Substitutions in a minibinder against an ArsR/SmtB family regulator

The target is a metalloregulator ArsR/SmtB family transcription factor from Eubacteriales.

Target sequence: MDITMQLKAISDPTRYKIIGLLLERHYCVRILSKKLNISESAVSQHMSVLKEAGIVYGKKLGYHMHYIVKTDTLQRIRDEMSKMLQSAEQSSKEIKNCSCEYSCDR

Starting binder sequence: MPSRDKIAKVREILRLARLIADLGTGDFPILERVYELIEEALGDDPESLDELDRGMAAIDDAVALDASPEEIERHVRRFERAGRRLIARLEREA

This is the structural model for those sequences.
């Protein structure tokens, strides 16, 4: 799954709030609609985007589909962000080392 | 499935439903187990299965919507009455 698709899916304010709610517990579309005060149709559209990006999955329990966050997907996103941070920190160290060796303002 | 085994599963369903209500949050594995037990015990009894499915959904919905403890307790007690009636029927049929 492409990291940019995942980032695009979570960047929307409503979808970000949906993810936050789903991290507290499972919910179905009807309950999410009530908590977010938007239509069930709107929730279903947002959920389709999150599902397509592999951020959530659904499971039918009784009469309702319940949605759960896929934590391994969040871990992959975290790992990619950590790689970016590590690269930025390496660049800072190299610049700082060079400056320390040749600093004339000292 | 022997009536003894169905009765044991219904008792477990009631215990888990009470646990969900007392925790005040949804633990998905616990909820999942309740619905598994309903199907296992009552898959051959659609009316009883439907009644327990709806009762469990009412409890879970109330918890998810942060209903008052009093409202959650009303749903739990209704569910427990339905379960106890089912157990009594199964004991007569055993």
């Amino acid at each position: 799954m492409d990291i940019t698709m995942q980032l695009k899916a979570i960047s929307d304010p409503t979808r970000y709030k949906i993810i936050g709610l789903l991290l507290e517990r499972h919910y179905c579309v009807r309950i999410l609609s009530k908590k977010l005060n938007i239509s069930e149709s709107a929730v279903s559209q947002h959920m389709s985007v999150l599902k397509e990006a592999g951020i959530v999955y659904g499971k039918k329990l009784g009469y309702h589909m319940h949605y759960i966050v896929k934590t391994d997907t969040l871990q992959r996103i975290r790992d990619e962000m950590s790689k970016m941070l590590q690269s930025a920190e390496q660049s800072s160290k190299e610049i700082k080392n060079c400056s320390c060796e040749y600093s004339c303002d000292r | 499935m022997p009536s003894r085994d169905k009765i044991a599963k219904v008792r477990e369903i009631l215990r888990l439903a009470r646990l969900i209500a007392d925790l005040g949050t949804g633990d998905f594995p616990i909820l999942e187990r309740v619905y598994e037990l309903i199907e296992e015990a009552l898959g051959d009894d659609p009316e009883s299965l439907d009644e327990l499915d709806r009762g469990m959904a009412a409890i879970d919905d109330a918890v998810a919507l942060d209903a008052s403890p009093e409202e959650i307790e009303r749903h739990v007690r209704r569910f427990e009455r339905a379960g106890r009636r089912l157990i009594a029927r199964l004991e007569r049929e055993a």

All structures and binding outcomes here are computed predictions, not laboratory measurements.

The binder's D60 forms a salt bridge with target R25 and a hydrogen bond with target H26. If you try D60R, what do you anticipate for binding? A large predicted decline, so the start remains the running best. The variant cannot be placed on the target with confidence. The reversed charge probably repels R25.

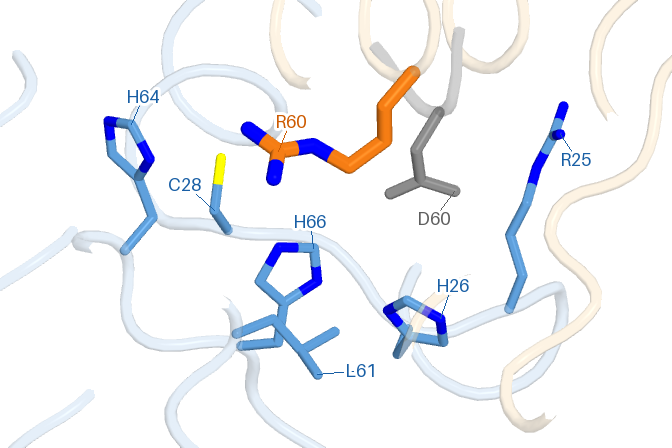
D60R near target R25 and H26, with the old side chain gray, the new one orange and target residues blue. Only one of the repeated predictions is pictured each time, with dashes for its possible hydrogen bonds; a bond that most other predictions lack is treated as absent in the text.

The binder's F28, in helix 2, rests against target H26, K59, L61 and I68. How does F28L fare? It is predicted to fare better and becomes the running best. Leucine keeps all these partners except K59. Target H26 trades its contacts with binder L31 and D60 for a hydrogen bond to the backbone of binder G26, while binder D50 and D53 settle against target Y63. A smaller side chain may let the binder seat more comfortably.

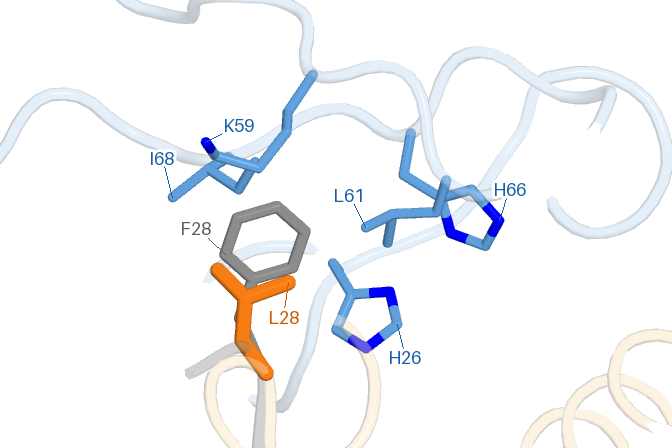
F28L among target H26, K59, L61 and I68.

In helix 3, the binder's D61 pairs with target R30 and touches target I31. Should D61R be considered a downgrade? Yes, a predicted downgrade. Arginine still touches I31, but the salt bridge is gone, and a positive charge beside R30 is likely unfavorable.

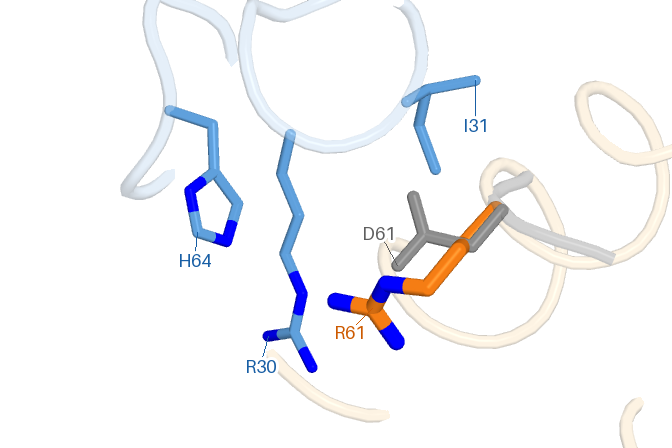
D61R beside target R30 and I31.

The binder's E47, also in helix 3, has no lasting contact with the target. How does E47A stack up against the running best? Roughly level in predicted binding, and it is not kept. Alanine makes no steady contact either, which likely explains the indifference.

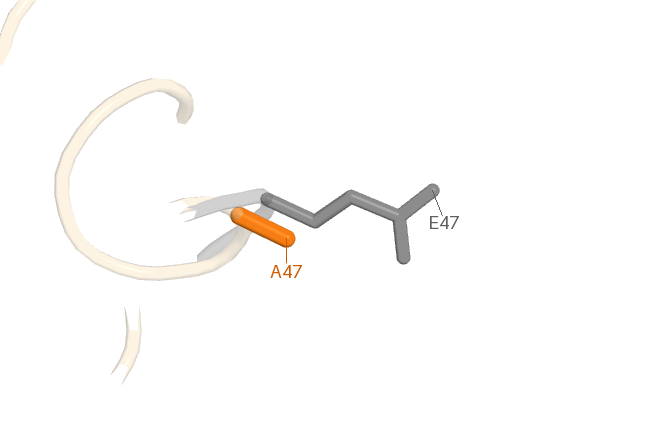
E47A, with no target residue near enough to draw.

The binder's G24 lies in a loop and does not steadily touch the target. What would you expect from G24R? A predicted improvement, and it joins F28L in the running best. Arginine finds no steady partner either. Elsewhere, binder L49 meets target Y63 and binder D53 hydrogen-bonds to its backbone, while binder D50 loses its hydrogen bond to Y63 and binder D66 its salt bridge to target K35. These mixed shifts do not clearly explain the gain.

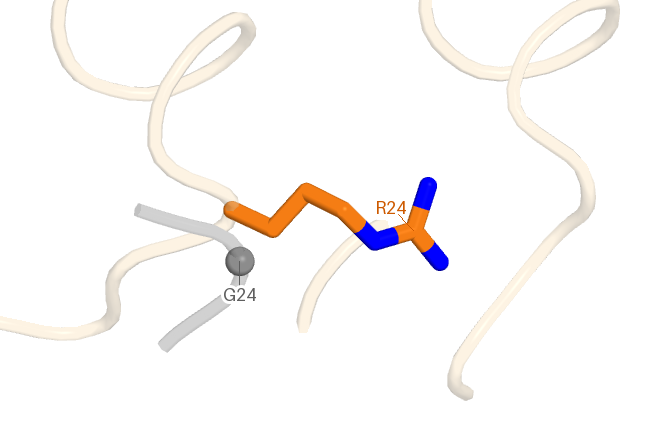
G24R, with no target residue close enough to show.

The binder's Y35, in helix 2, lies against target L61 and G62. How does Y35E fare in this round? Far worse, by prediction. Glutamate still touches L61 and hydrogen-bonds to the G62 backbone, but binder L28 loses contact with target K59 and L61. A polar bond seems a poor exchange for the broad cover of an aromatic ring.

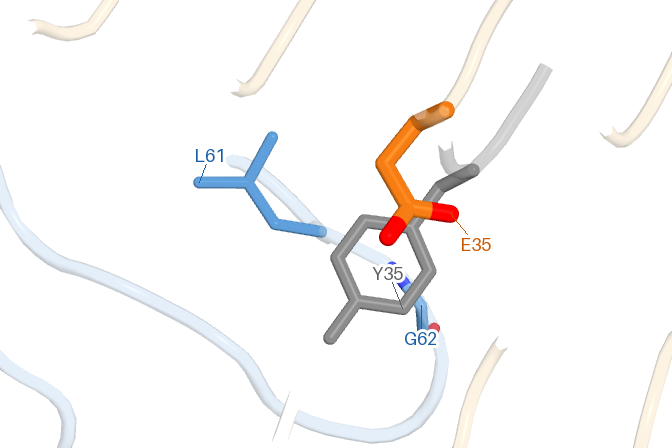
Y35E beside target L61 and G62.

Is D61L a downgrade, given that the binder's aspartate pairs with target R30 and touches target I31? Yes, a large one in predicted binding. Leucine keeps only I31, while binder L65 slips off that residue and binder A64 off target R25. The likely cost is a salt bridge lost with no new partner for this side chain.

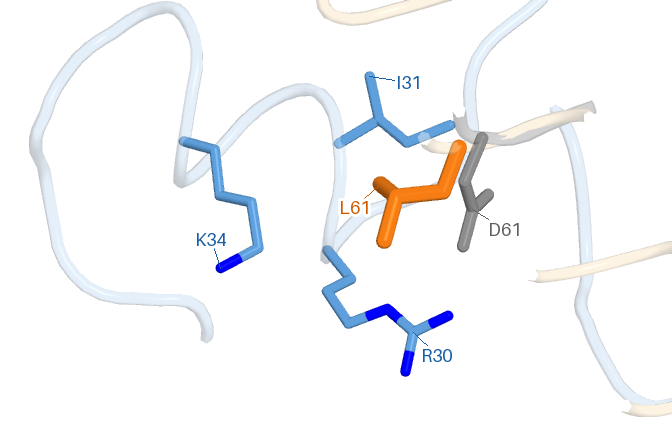
D61L near target R30, I31 and K34.

D60E lengthens the binder side chain that pairs with target R25 while keeping its charge. How does it stack up? Far behind the running best in predicted binding. Glutamate hydrogen-bonds to target H66 instead, and binder A64 also loses R25. Charge alone is apparently not enough, since an extra methylene can put the carboxylate out of position.

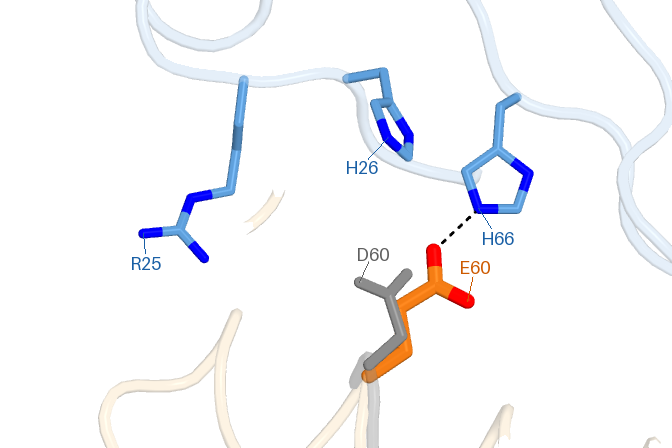
D60E near target R25, H26 and H66.

In the running best, binder L28 nestles against target H26, K59, L61 and I68. What do you anticipate from L28W? A steep decline in predicted binding. Tryptophan keeps those partners and adds target H66, while binder E32 stops resting against K59. The bulky ring probably crowds the site, so touching more need not mean fitting better.

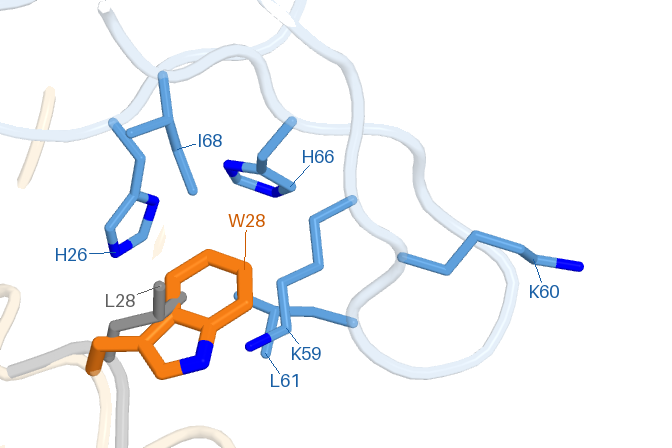
L28W among target H26, K59, L61, H66 and I68.

The binder's E32, in helix 2, leans on target K59 and forms a salt bridge with it. How does E32Q fare? About equally, by prediction, so E32 stays. Glutamine lies against K59 and hydrogen-bonds to it, which suggests that a neutral polar partner can stand in for the charged one.

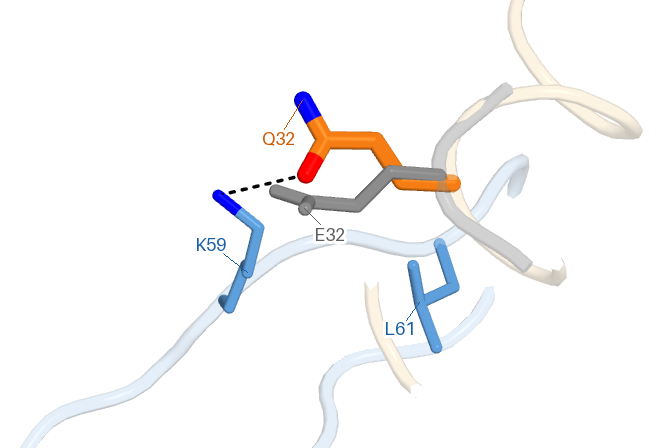
E32Q beside target K59 and L61.

D60N swaps the binder aspartate paired with target R25 for an amide of similar size. Does that count as a downgrade? Yes, predicted binding is weaker. Asparagine still reaches R25, but through a hydrogen bond alone. Keeping the shape seems to limit the damage without making up for the charge.

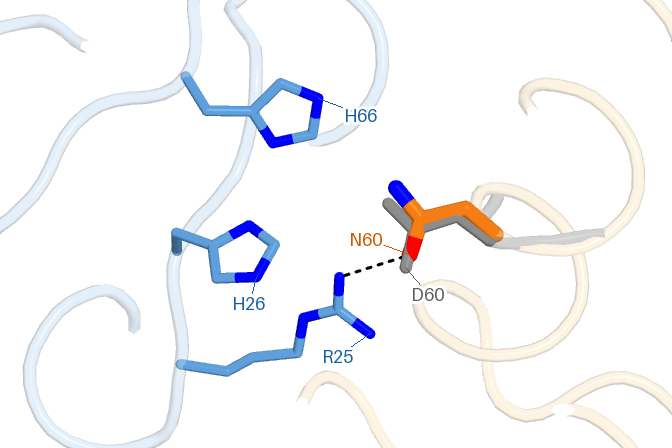
D60N near target R25, H26 and H66.

The binder's loop residue G26 makes a backbone hydrogen bond to target H26. Where does G26P stand against the running best? Far behind it, as modelled. Proline touches target R25, but the hydrogen bond disappears. Proline has no backbone NH and restricts the loop's shape, and either could account for the loss.

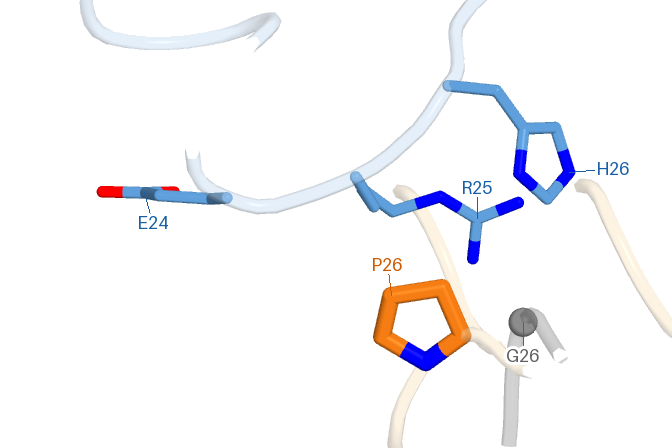
G26P beside target E24, R25 and H26.

If you try D60H, replacing the binder's salt-bridge partner for target R25, what do you expect? A large predicted decline. Histidine only grazes target H66 and makes no bridge to R25. A larger, mostly neutral ring probably supplies neither the charge nor the geometry of aspartate.

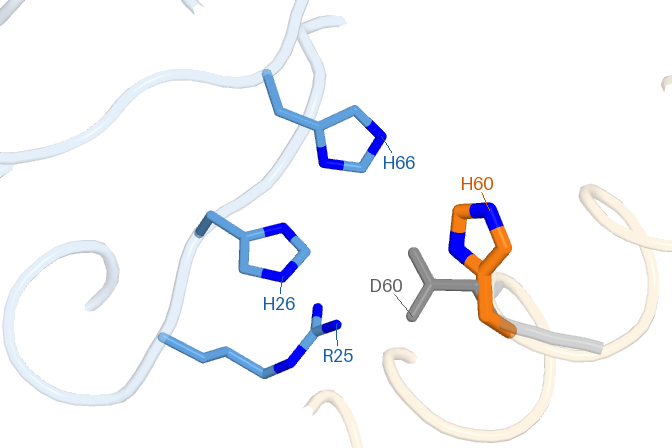
D60H near target R25, H26 and H66.

The binder's D53, in helix 3, touches target Y63 and hydrogen-bonds to its backbone. How does D53Y fare in this round? Better in predicted binding, and it is carried forward with F28L and G24R. Tyrosine gives up that bond but lies across target G62 and Y63. Binder D50 regains its hydrogen bond to Y63, while binder L49 loses touch with it. The ring likely covers this target loop more fully.

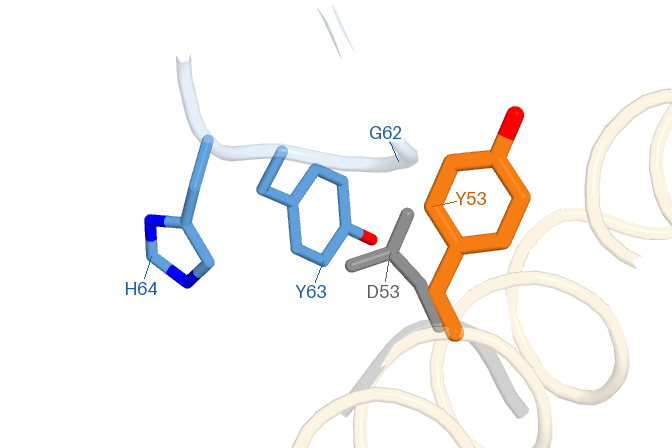
D53Y beside target G62, Y63 and H64.

With binder Y53 in place, binder L28 touches target H26, L61 and I68. Is L28W a downgrade in this setting? Yes, again a large predicted one. Tryptophan adds target K59 and H66, yet the repeated result suggests that its bulk suits this patch poorly on either background.

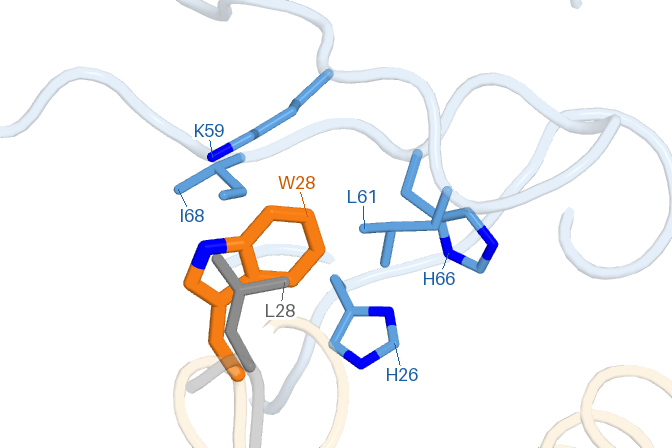
L28W with target H26, K59, L61, H66 and I68.

D61F puts an aromatic ring where the binder's aspartate meets target R30 and I31. How does it stack up? Roughly level with the running best in predicted binding, so D61 stays. Phenylalanine loses the salt bridge but keeps I31 and reaches target C28 and H64. This wider packing, which leucine and arginine lack, may repay the loss.

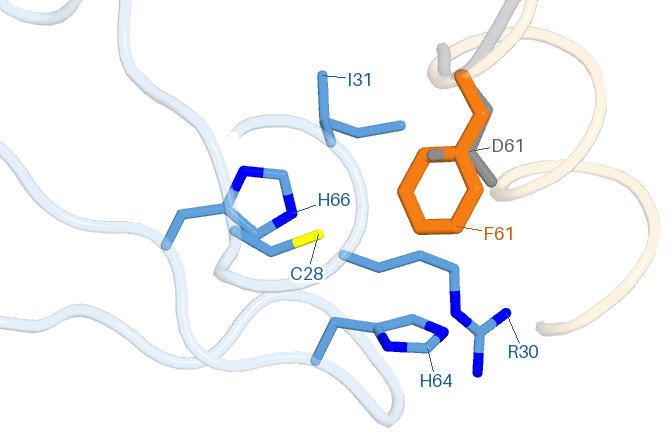
D61F among target C28, R30, I31 and H64.

The binder's A64, in helix 3, tucks against target R25 and Y27, and its backbone hydrogen-bonds to target K35. What would you anticipate from A64F? A sharp decline in predicted binding. Phenylalanine touches target R25, H26, I31 and H66 but loses Y27 and K35, and the salt bridge from binder D60 to R25 breaks. The ring probably pries open a close fit.

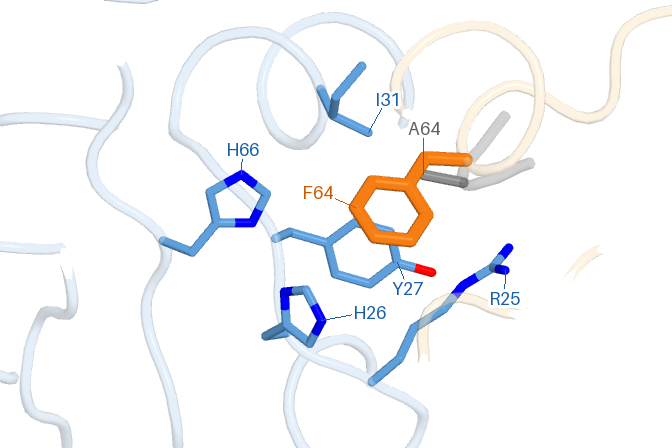
A64F among target R25, H26, Y27, I31 and H66.

The best design overall carries G24R, F28L and D53Y. It ranks far above the start in predicted binding, and its interface is modelled with confidence.

Final binder sequence: MPSRDKIAKVREILRLARLIADLRTGDLPILERVYELIEEALGDDPESLDELYRGMAAIDDAVALDASPEEIERHVRRFERAGRRLIARLEREA

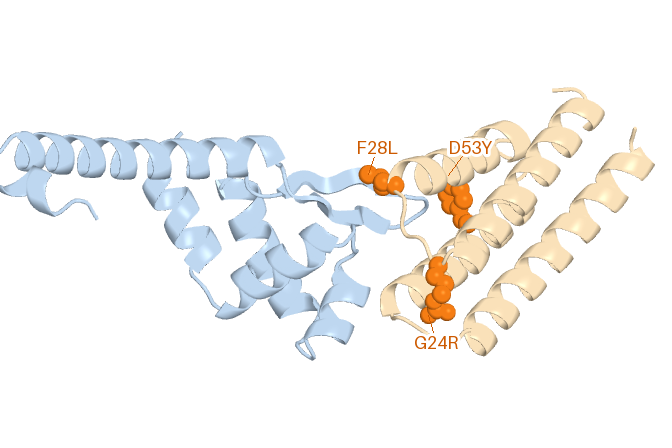
The whole final complex, with the target pale blue, the binder pale orange and the side chains changed by G24R, F28L and D53Y as orange spheres.

Along the binder's helix 3, the predictions favor aspartate at 60 facing target R25, a small alanine at 64 beside target R25 and Y27, and tyrosine at 53 over target G62 and Y63. Position 61 accepts either aspartate, to pair with target R30, or phenylalanine, to pack more widely. In helix 2, they favor leucine at 28 against target H26, L61 and I68, tyrosine at 35 over target L61 and G62, and glutamate or glutamine at 32 for target K59. In the preceding binder loop, they favor glycine at 26 and, for unclear reasons, arginine at 24.

The predictions argue against tryptophan at binder position 28, phenylalanine at 64, proline at 26, glutamate at 35, arginine or leucine at 61, and every replacement tried at 60, even one that keeps the charge.